The target is an alginate export domain-containing protein from Acinetobacter guillouiae.

Target sequence: MGGSYWYSDLENNSNGQTGHRHAWNVFGRLNYQKANLTLTAGQNRSDTKSLNATDYTTVGSFESKYLVANKSNYYVANIDYHINDFYRDYDITPYYNYTVFDKNKSGFATSTRQILGAHMDIKQFSLAAEYIVGKNDVFIGGDANSLAKGDASGQSKLLNLLFIYSF

Starting minibinder sequence: QRILIININITDEPIEPPNDELDDPLAAAALSFLLSIVFYLLSLFADEDKDIKARVIVIDEDDDDVDVRVYDFYYKFEKR

A model of the two together, with the target as the first chain:
Amino acid sequence: MGGSYWYSDLENNSNGQTGHRHAWNVFGRLNYQKANLTLTAGQNRSDTKSLNATDYTTVGSFESKYLVANKSNYYVANIDYHINDFYRDYDITPYYNYTVFDKNKSGFATSTRQILGAHMDIKQFSLAAEYIVGKNDVFIGGDANSLAKGDASGQSKLLNLLFIYSF
Amino acid sequence: QRILIININITDEPIEPPNDELDDPLAAAALSFLLSIVFYLLSLFADEDKDIKARVIVIDEDDDDVDVRVYDFYYKFEKR
Repeated sequence: MGGSYWYSDLENNSNGQTGHRHAWNVFGRLNYQKANLTLTAGQNRSDTKSLNATDYTTVGSFESKYLVANKSNYYVANIDYHINDFYRDYDITPYYNYTVFDKNKSGFATSTRQILGAHMDIKQFSLAAEYIVGKNDVFIGGDANSLAKGDASGQSKLLNLLFIYSF
Repeated sequence: QRILIININITDEPIEPPNDELDDPLAAAALSFLLSIVFYLLSLFADEDKDIKARVIVIDEDDDDVDVRVYDFYYKFEKR
């Protein structure tokens, strides 16, 4: 069992008031032989202290801005399985991850992400391949509104390849 | 110490590249070999057009600091 908590202040430039942002999660991990199941649940809250407050907050830097719902619950289920000696002495870990981002506002579409992937370490190399299906996910075919209101349109698919080398 | 990270995202959704991109010949060269393999595999197995975003991250650590450089590259694969 584990958990995390973080807190930050938000400045409201229109009236000088200080708003707040809170986030927390808890998680549990079940290990059985070479299989691992991880379940996570968490919550985000933003309060801007403004009479003209919207139901979302802008997040990100100058070049990568997007909107996030002020109130959300999120849930993650991850299962992985470790396979020893898949090729010679190298191990491989297939995994599946399912994430739901539920926005606590009527009319806001739910965001989801599903990942089917595998990871392998080979000496100084780290390799992963992931097939990702996202809905209302700004990082998987979405737009600036995906993590706020979103829409009811279809899913987007992405093949992600990762290669890491240390020297 | 140096770390080279290459991340390749392949999707059938359109990707809009930014108007002003930084380019680095070394990062482009390191990526080009992996992309030739990716394009070959797409030519064999892809069933539709794909947009590709590749990110190369170079992390250099020396005695006093850590330097991180990020380069983005955008490509299109068109099925015939």

All structures here are computed, and each change in binding reflects a model's assessment of the variant's interface, not a measurement.

The first variant carries the binder mutation I10V, and predicted binding is essentially unchanged. In the binder's first strand, I10 forms a backbone hydrogen bond with target L159 and rests against its side chain. Valine, also β-branched but one carbon smaller, does both. Binder L26 also gains contact with target F167. The starting design remains the baseline.

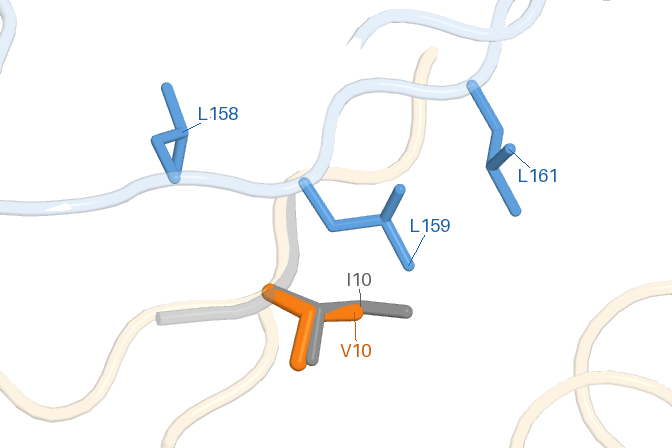
I10V near target L158, L159 and L161, with the old side chain in gray, the new one in orange and target residues in blue. Only one of the repeated predictions is pictured each time, with dashes for its possible hydrogen bonds; the text counts only contacts that most of the models share.

F73R, in the binder's third strand, is favored by the calculation. Neither side chain has a lasting contact with the target. Elsewhere, binder L26 gains contact with target F167, while binder E13 no longer lies against target S156. These shifts do not clearly explain the gain, which is presumably indirect. F73R joins the baseline.

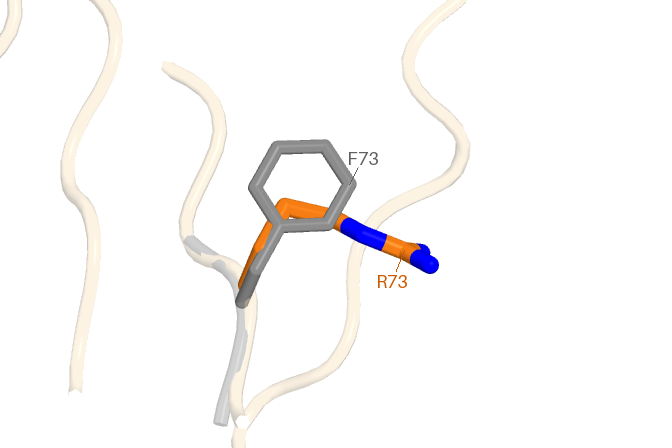
F73R, with no target residue close enough to be drawn.

With A46P and R80N together, predicted binding is greatly reduced, and the model cannot place the binder reliably. Both are loop positions without stable target contacts, so the interface offers no explanation. Proline might strain the fold, but the two mutations cannot be separated.

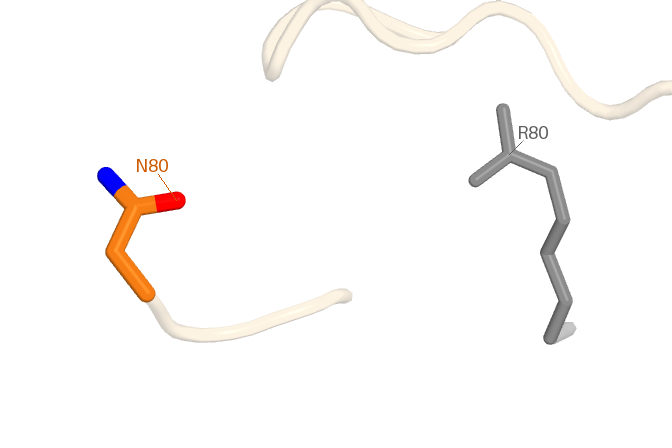
R80N laid onto the baseline pose, with no target residue in range.

E78P leaves predicted binding about where it was. This loop position near the binder's C-terminus makes no sustained contact with the target as either glutamate or proline. The baseline stays as it is.

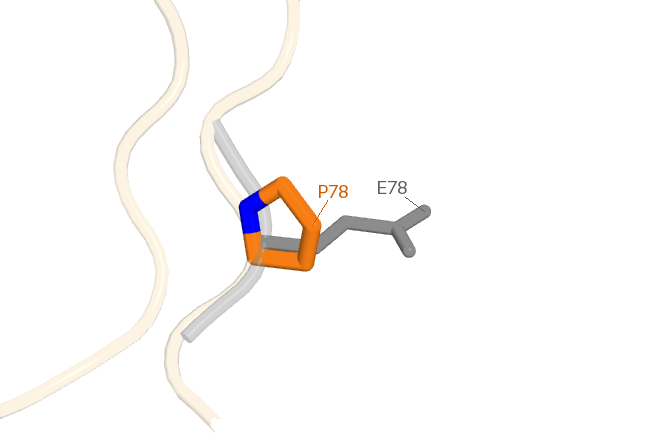
E78P, with no target residue near enough to show.

For N9R, the calculation shows no clear preference. In the baseline, N9 of the first strand lies against target L158. Arginine keeps that contact and hydrogen-bonds to target N160 and the backbone of F139, while binder I8 settles against target L161. The cost of ordering and desolvating a long, charged side chain may offset the added bonds. N9 is retained.

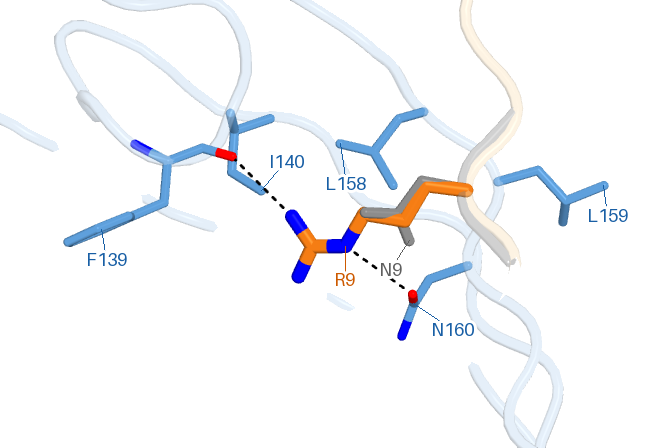
N9R beside target F139, I140, L158, L159 and N160.

I10L is strongly disfavored by the calculation. No dependable pose remains to show the original pairing with target L159. Leucine is the same size as isoleucine but branches farther from the backbone. Since valine is tolerated, the likely requirement is β-branching, which suits an extended strand.

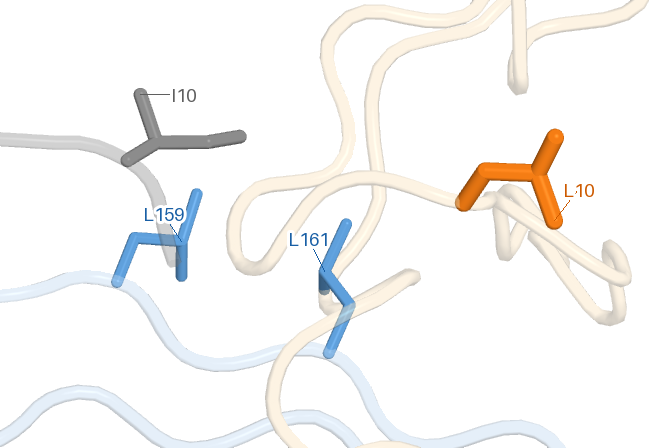
I10L laid onto the baseline pose, with target L159 and L161.

L34E sharply reduces predicted binding and leaves the binder's placement uncertain. L34 extends from the binder's first helix to meet the ring of target F163. Glutamate would put a charge against that nonpolar surface, probably losing its hydration with little in return.

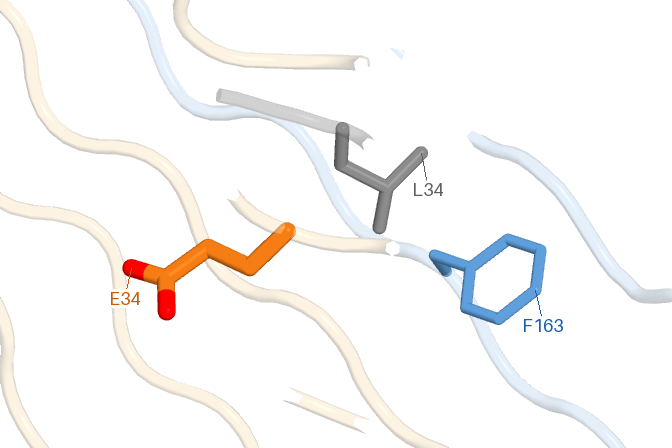
L34E laid onto the baseline pose, next to target F163.

With I10Y, predicted binding is also much reduced, and no well-defined complex emerges. Tyrosine lacks β-branching and brings a large ring to the place where isoleucine meets target L159. The result fits the idea that this position needs a compact, β-branched side chain.

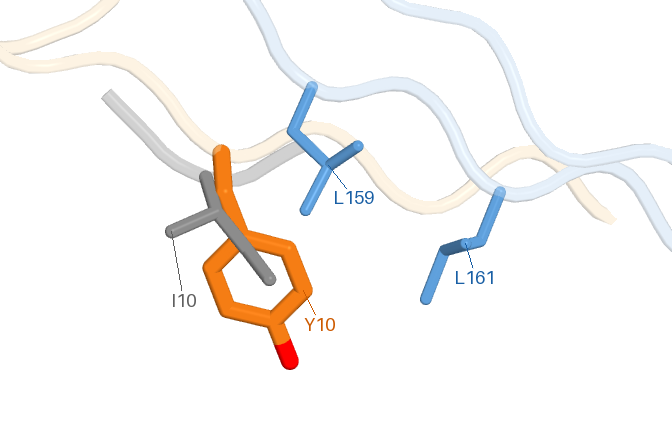
I10Y near target L159 and L161.

The calculation heavily disfavors L34Y, giving no reliable binding arrangement. An aromatic ring might seem a natural partner for target F163, but tyrosine may be too bulky for the space leucine fills, or its hydroxyl too polar.

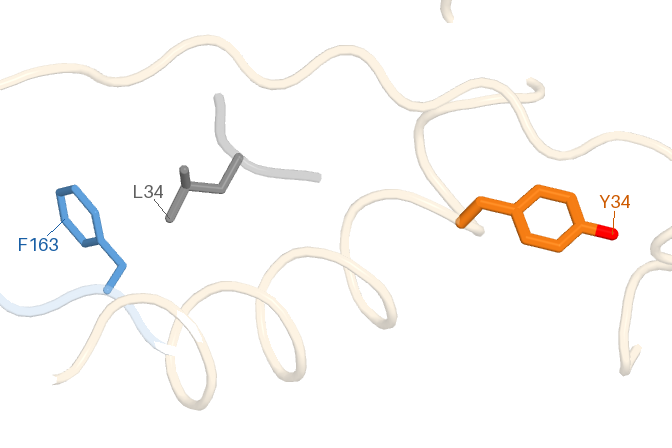
L34Y laid onto the baseline pose, beside target F163.

L34V makes little difference to predicted binding. Valine preserves leucine's contact with target F163, and binder I8 gains contact with target L161. Taken with glutamate and tyrosine, this suggests that position 34 needs a modest aliphatic side chain, though not necessarily leucine. The baseline keeps L34.

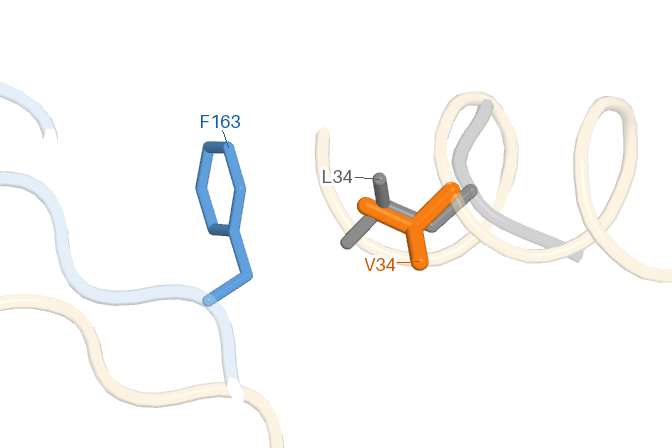
L34V next to target F163.

The next variant combines L4F and I10F, and predicted binding falls steeply. The original residues pair through the backbone with target Y165 and L159, respectively, but the variant has no trustworthy pose. The results for leucine and tyrosine at position 10 make I10F a plausible cause, although the effect of L4F alone is unknown.

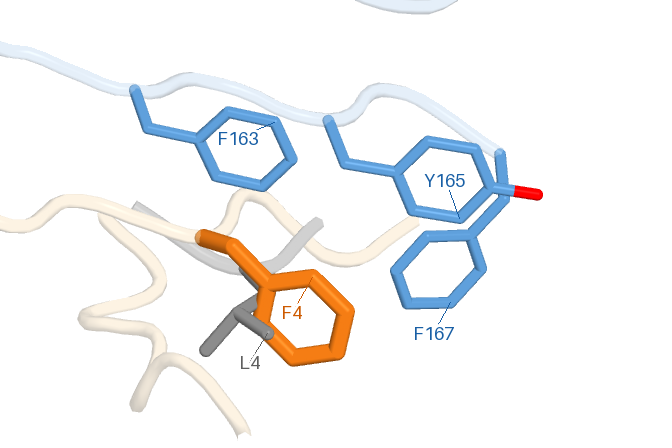
L4F near target F163, Y165 and F167.

Together, I8L and I10V are strongly disfavored. I8 and I10 hydrogen-bond to the backbones of target L161 and L159, and with both replaced the model finds no convincing complex. I10V alone was neutral on the earlier baseline, so suspicion falls on I8L or on the combination. Losing β-branching may matter at position 8 too.

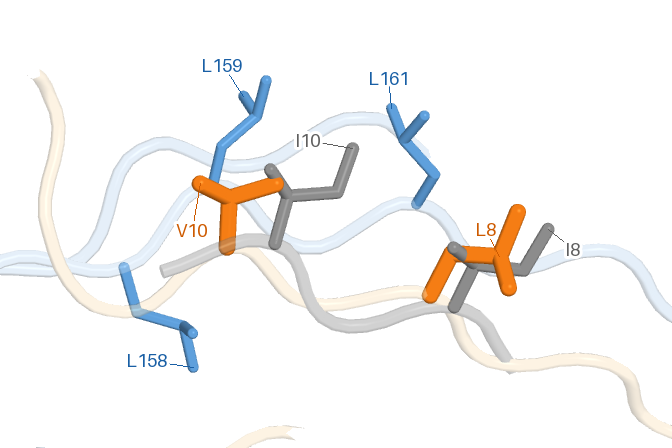
I8L and I10V alongside target L158, L159 and L161.

Predicted binding with L4I and N9Y is reduced. Isoleucine keeps the backbone bond to target Y165 and adds contact with F167, while tyrosine covers target N160 as well as L158. However, binder N7 loses its hydrogen bonds to target N160 and the backbone of L161. The new ring may crowd N7, exchanging specific bonds for less useful packing, but neither mutation is tested alone.

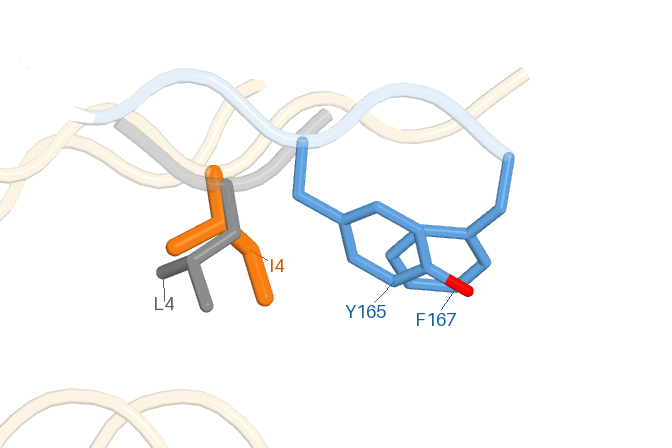
L4I near target Y165 and F167.

E13F causes a large drop in predicted binding, with no secure placement of the binder. In the loop after the first strand, E13 hydrogen-bonds to target S156. Phenylalanine's side chain cannot make that bond, though this alone need not account for so large a change.

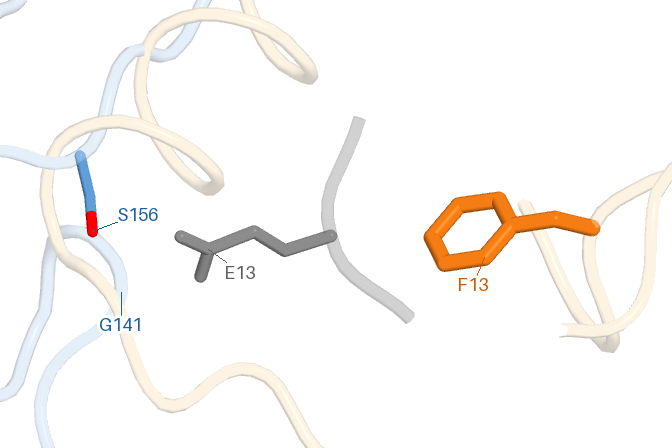
E13F laid onto the baseline pose, with target G141 and S156.

When N9V is paired with E13L, predicted binding is about unchanged. Valine maintains the contact with target L158, leucine trades the hydrogen bond to target S156 for contact with G141, and binder I8 meets target L161. The S156 bond therefore seems dispensable, at least in this combination. Neither mutation is carried forward.

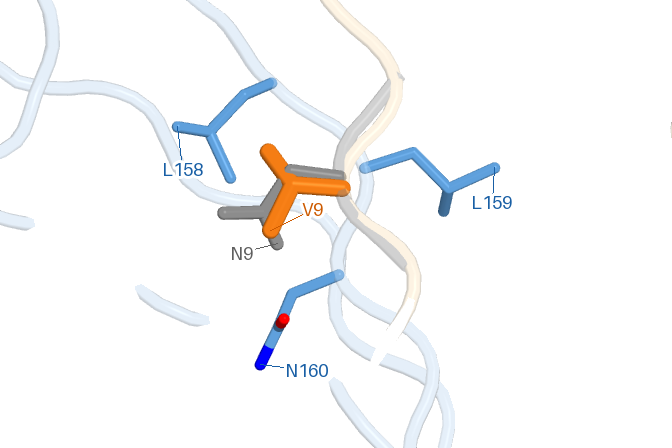
N9V beside target L158, L159 and N160.

With Q1G and E13Y, predicted binding is greatly improved. Position 1, at the start of the first strand, only grazes target F167 before and after. Tyrosine gives up glutamate's hydrogen bond and lies against target I140, G141 and S156. Its neighbor, binder D12, now contacts target K157 and hydrogen-bonds to its backbone, extending the strand pairing. These changes point to E13Y, but a contribution from Q1G cannot be excluded. Nor do the contacts explain why phenylalanine, lacking only the hydroxyl, fares so differently. Both mutations join the baseline.

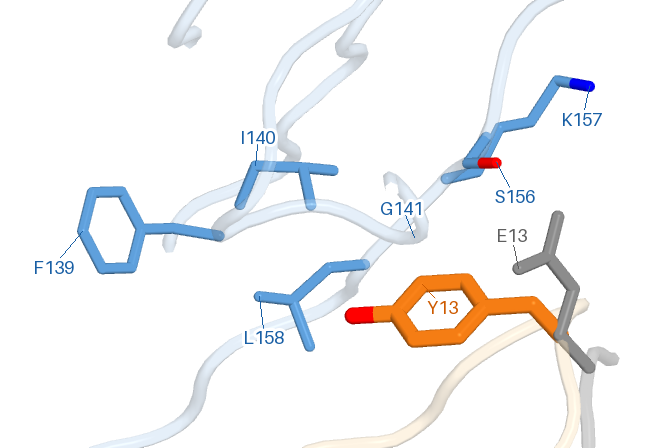
E13Y among target F139, I140, G141, S156, K157 and L158.

The best design overall thus carries Q1G, E13Y and F73R. Its interface is modelled with confidence, and its predicted binding is greatly improved over the start.

Final sequence: GRILIININITDYPIEPPNDELDDPLAAAALSFLLSIVFYLLSLFADEDKDIKARVIVIDEDDDDVDVRVYDRYYKFEKR

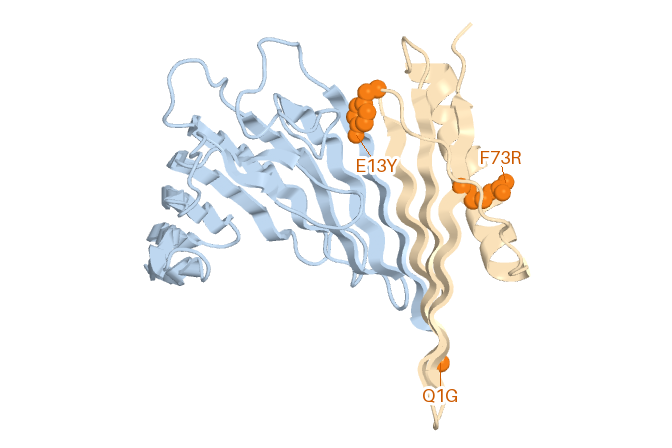
The final complex, with the target in pale blue, the binder in pale orange and the side chains that differ from the start as orange spheres.

For this target, the predictions favor a binder strand running antiparallel to the target's C-terminal strand. Binder R2, L4, I6, I8, I10 and D12 pair through the backbone with target F167, Y165, F163, L161, L159 and K157, respectively. Nonpolar contacts reinforce the pairing: binder I5 meets target I164, I6 and L34 meet F163, and L26 meets F167. Binder N7 adds hydrogen bonds to target N160 and L161 that appear worth preserving, and D12 forms a salt bridge with target K157.

The calculation prefers isoleucine or valine at binder position 10, probably isoleucine at 8, and leucine or valine at 34. Position 9 accommodates asparagine, arginine or, alongside E13L, valine. At position 13, tyrosine reaching target I140 and G141 is favored in combination with Q1G, and R73 is favored without any direct contact. The predictions argue against leucine or aromatic rings at 10, glutamate or tyrosine at 34, and phenylalanine at 13, and they caution against the pairs L4I with N9Y and A46P with R80N.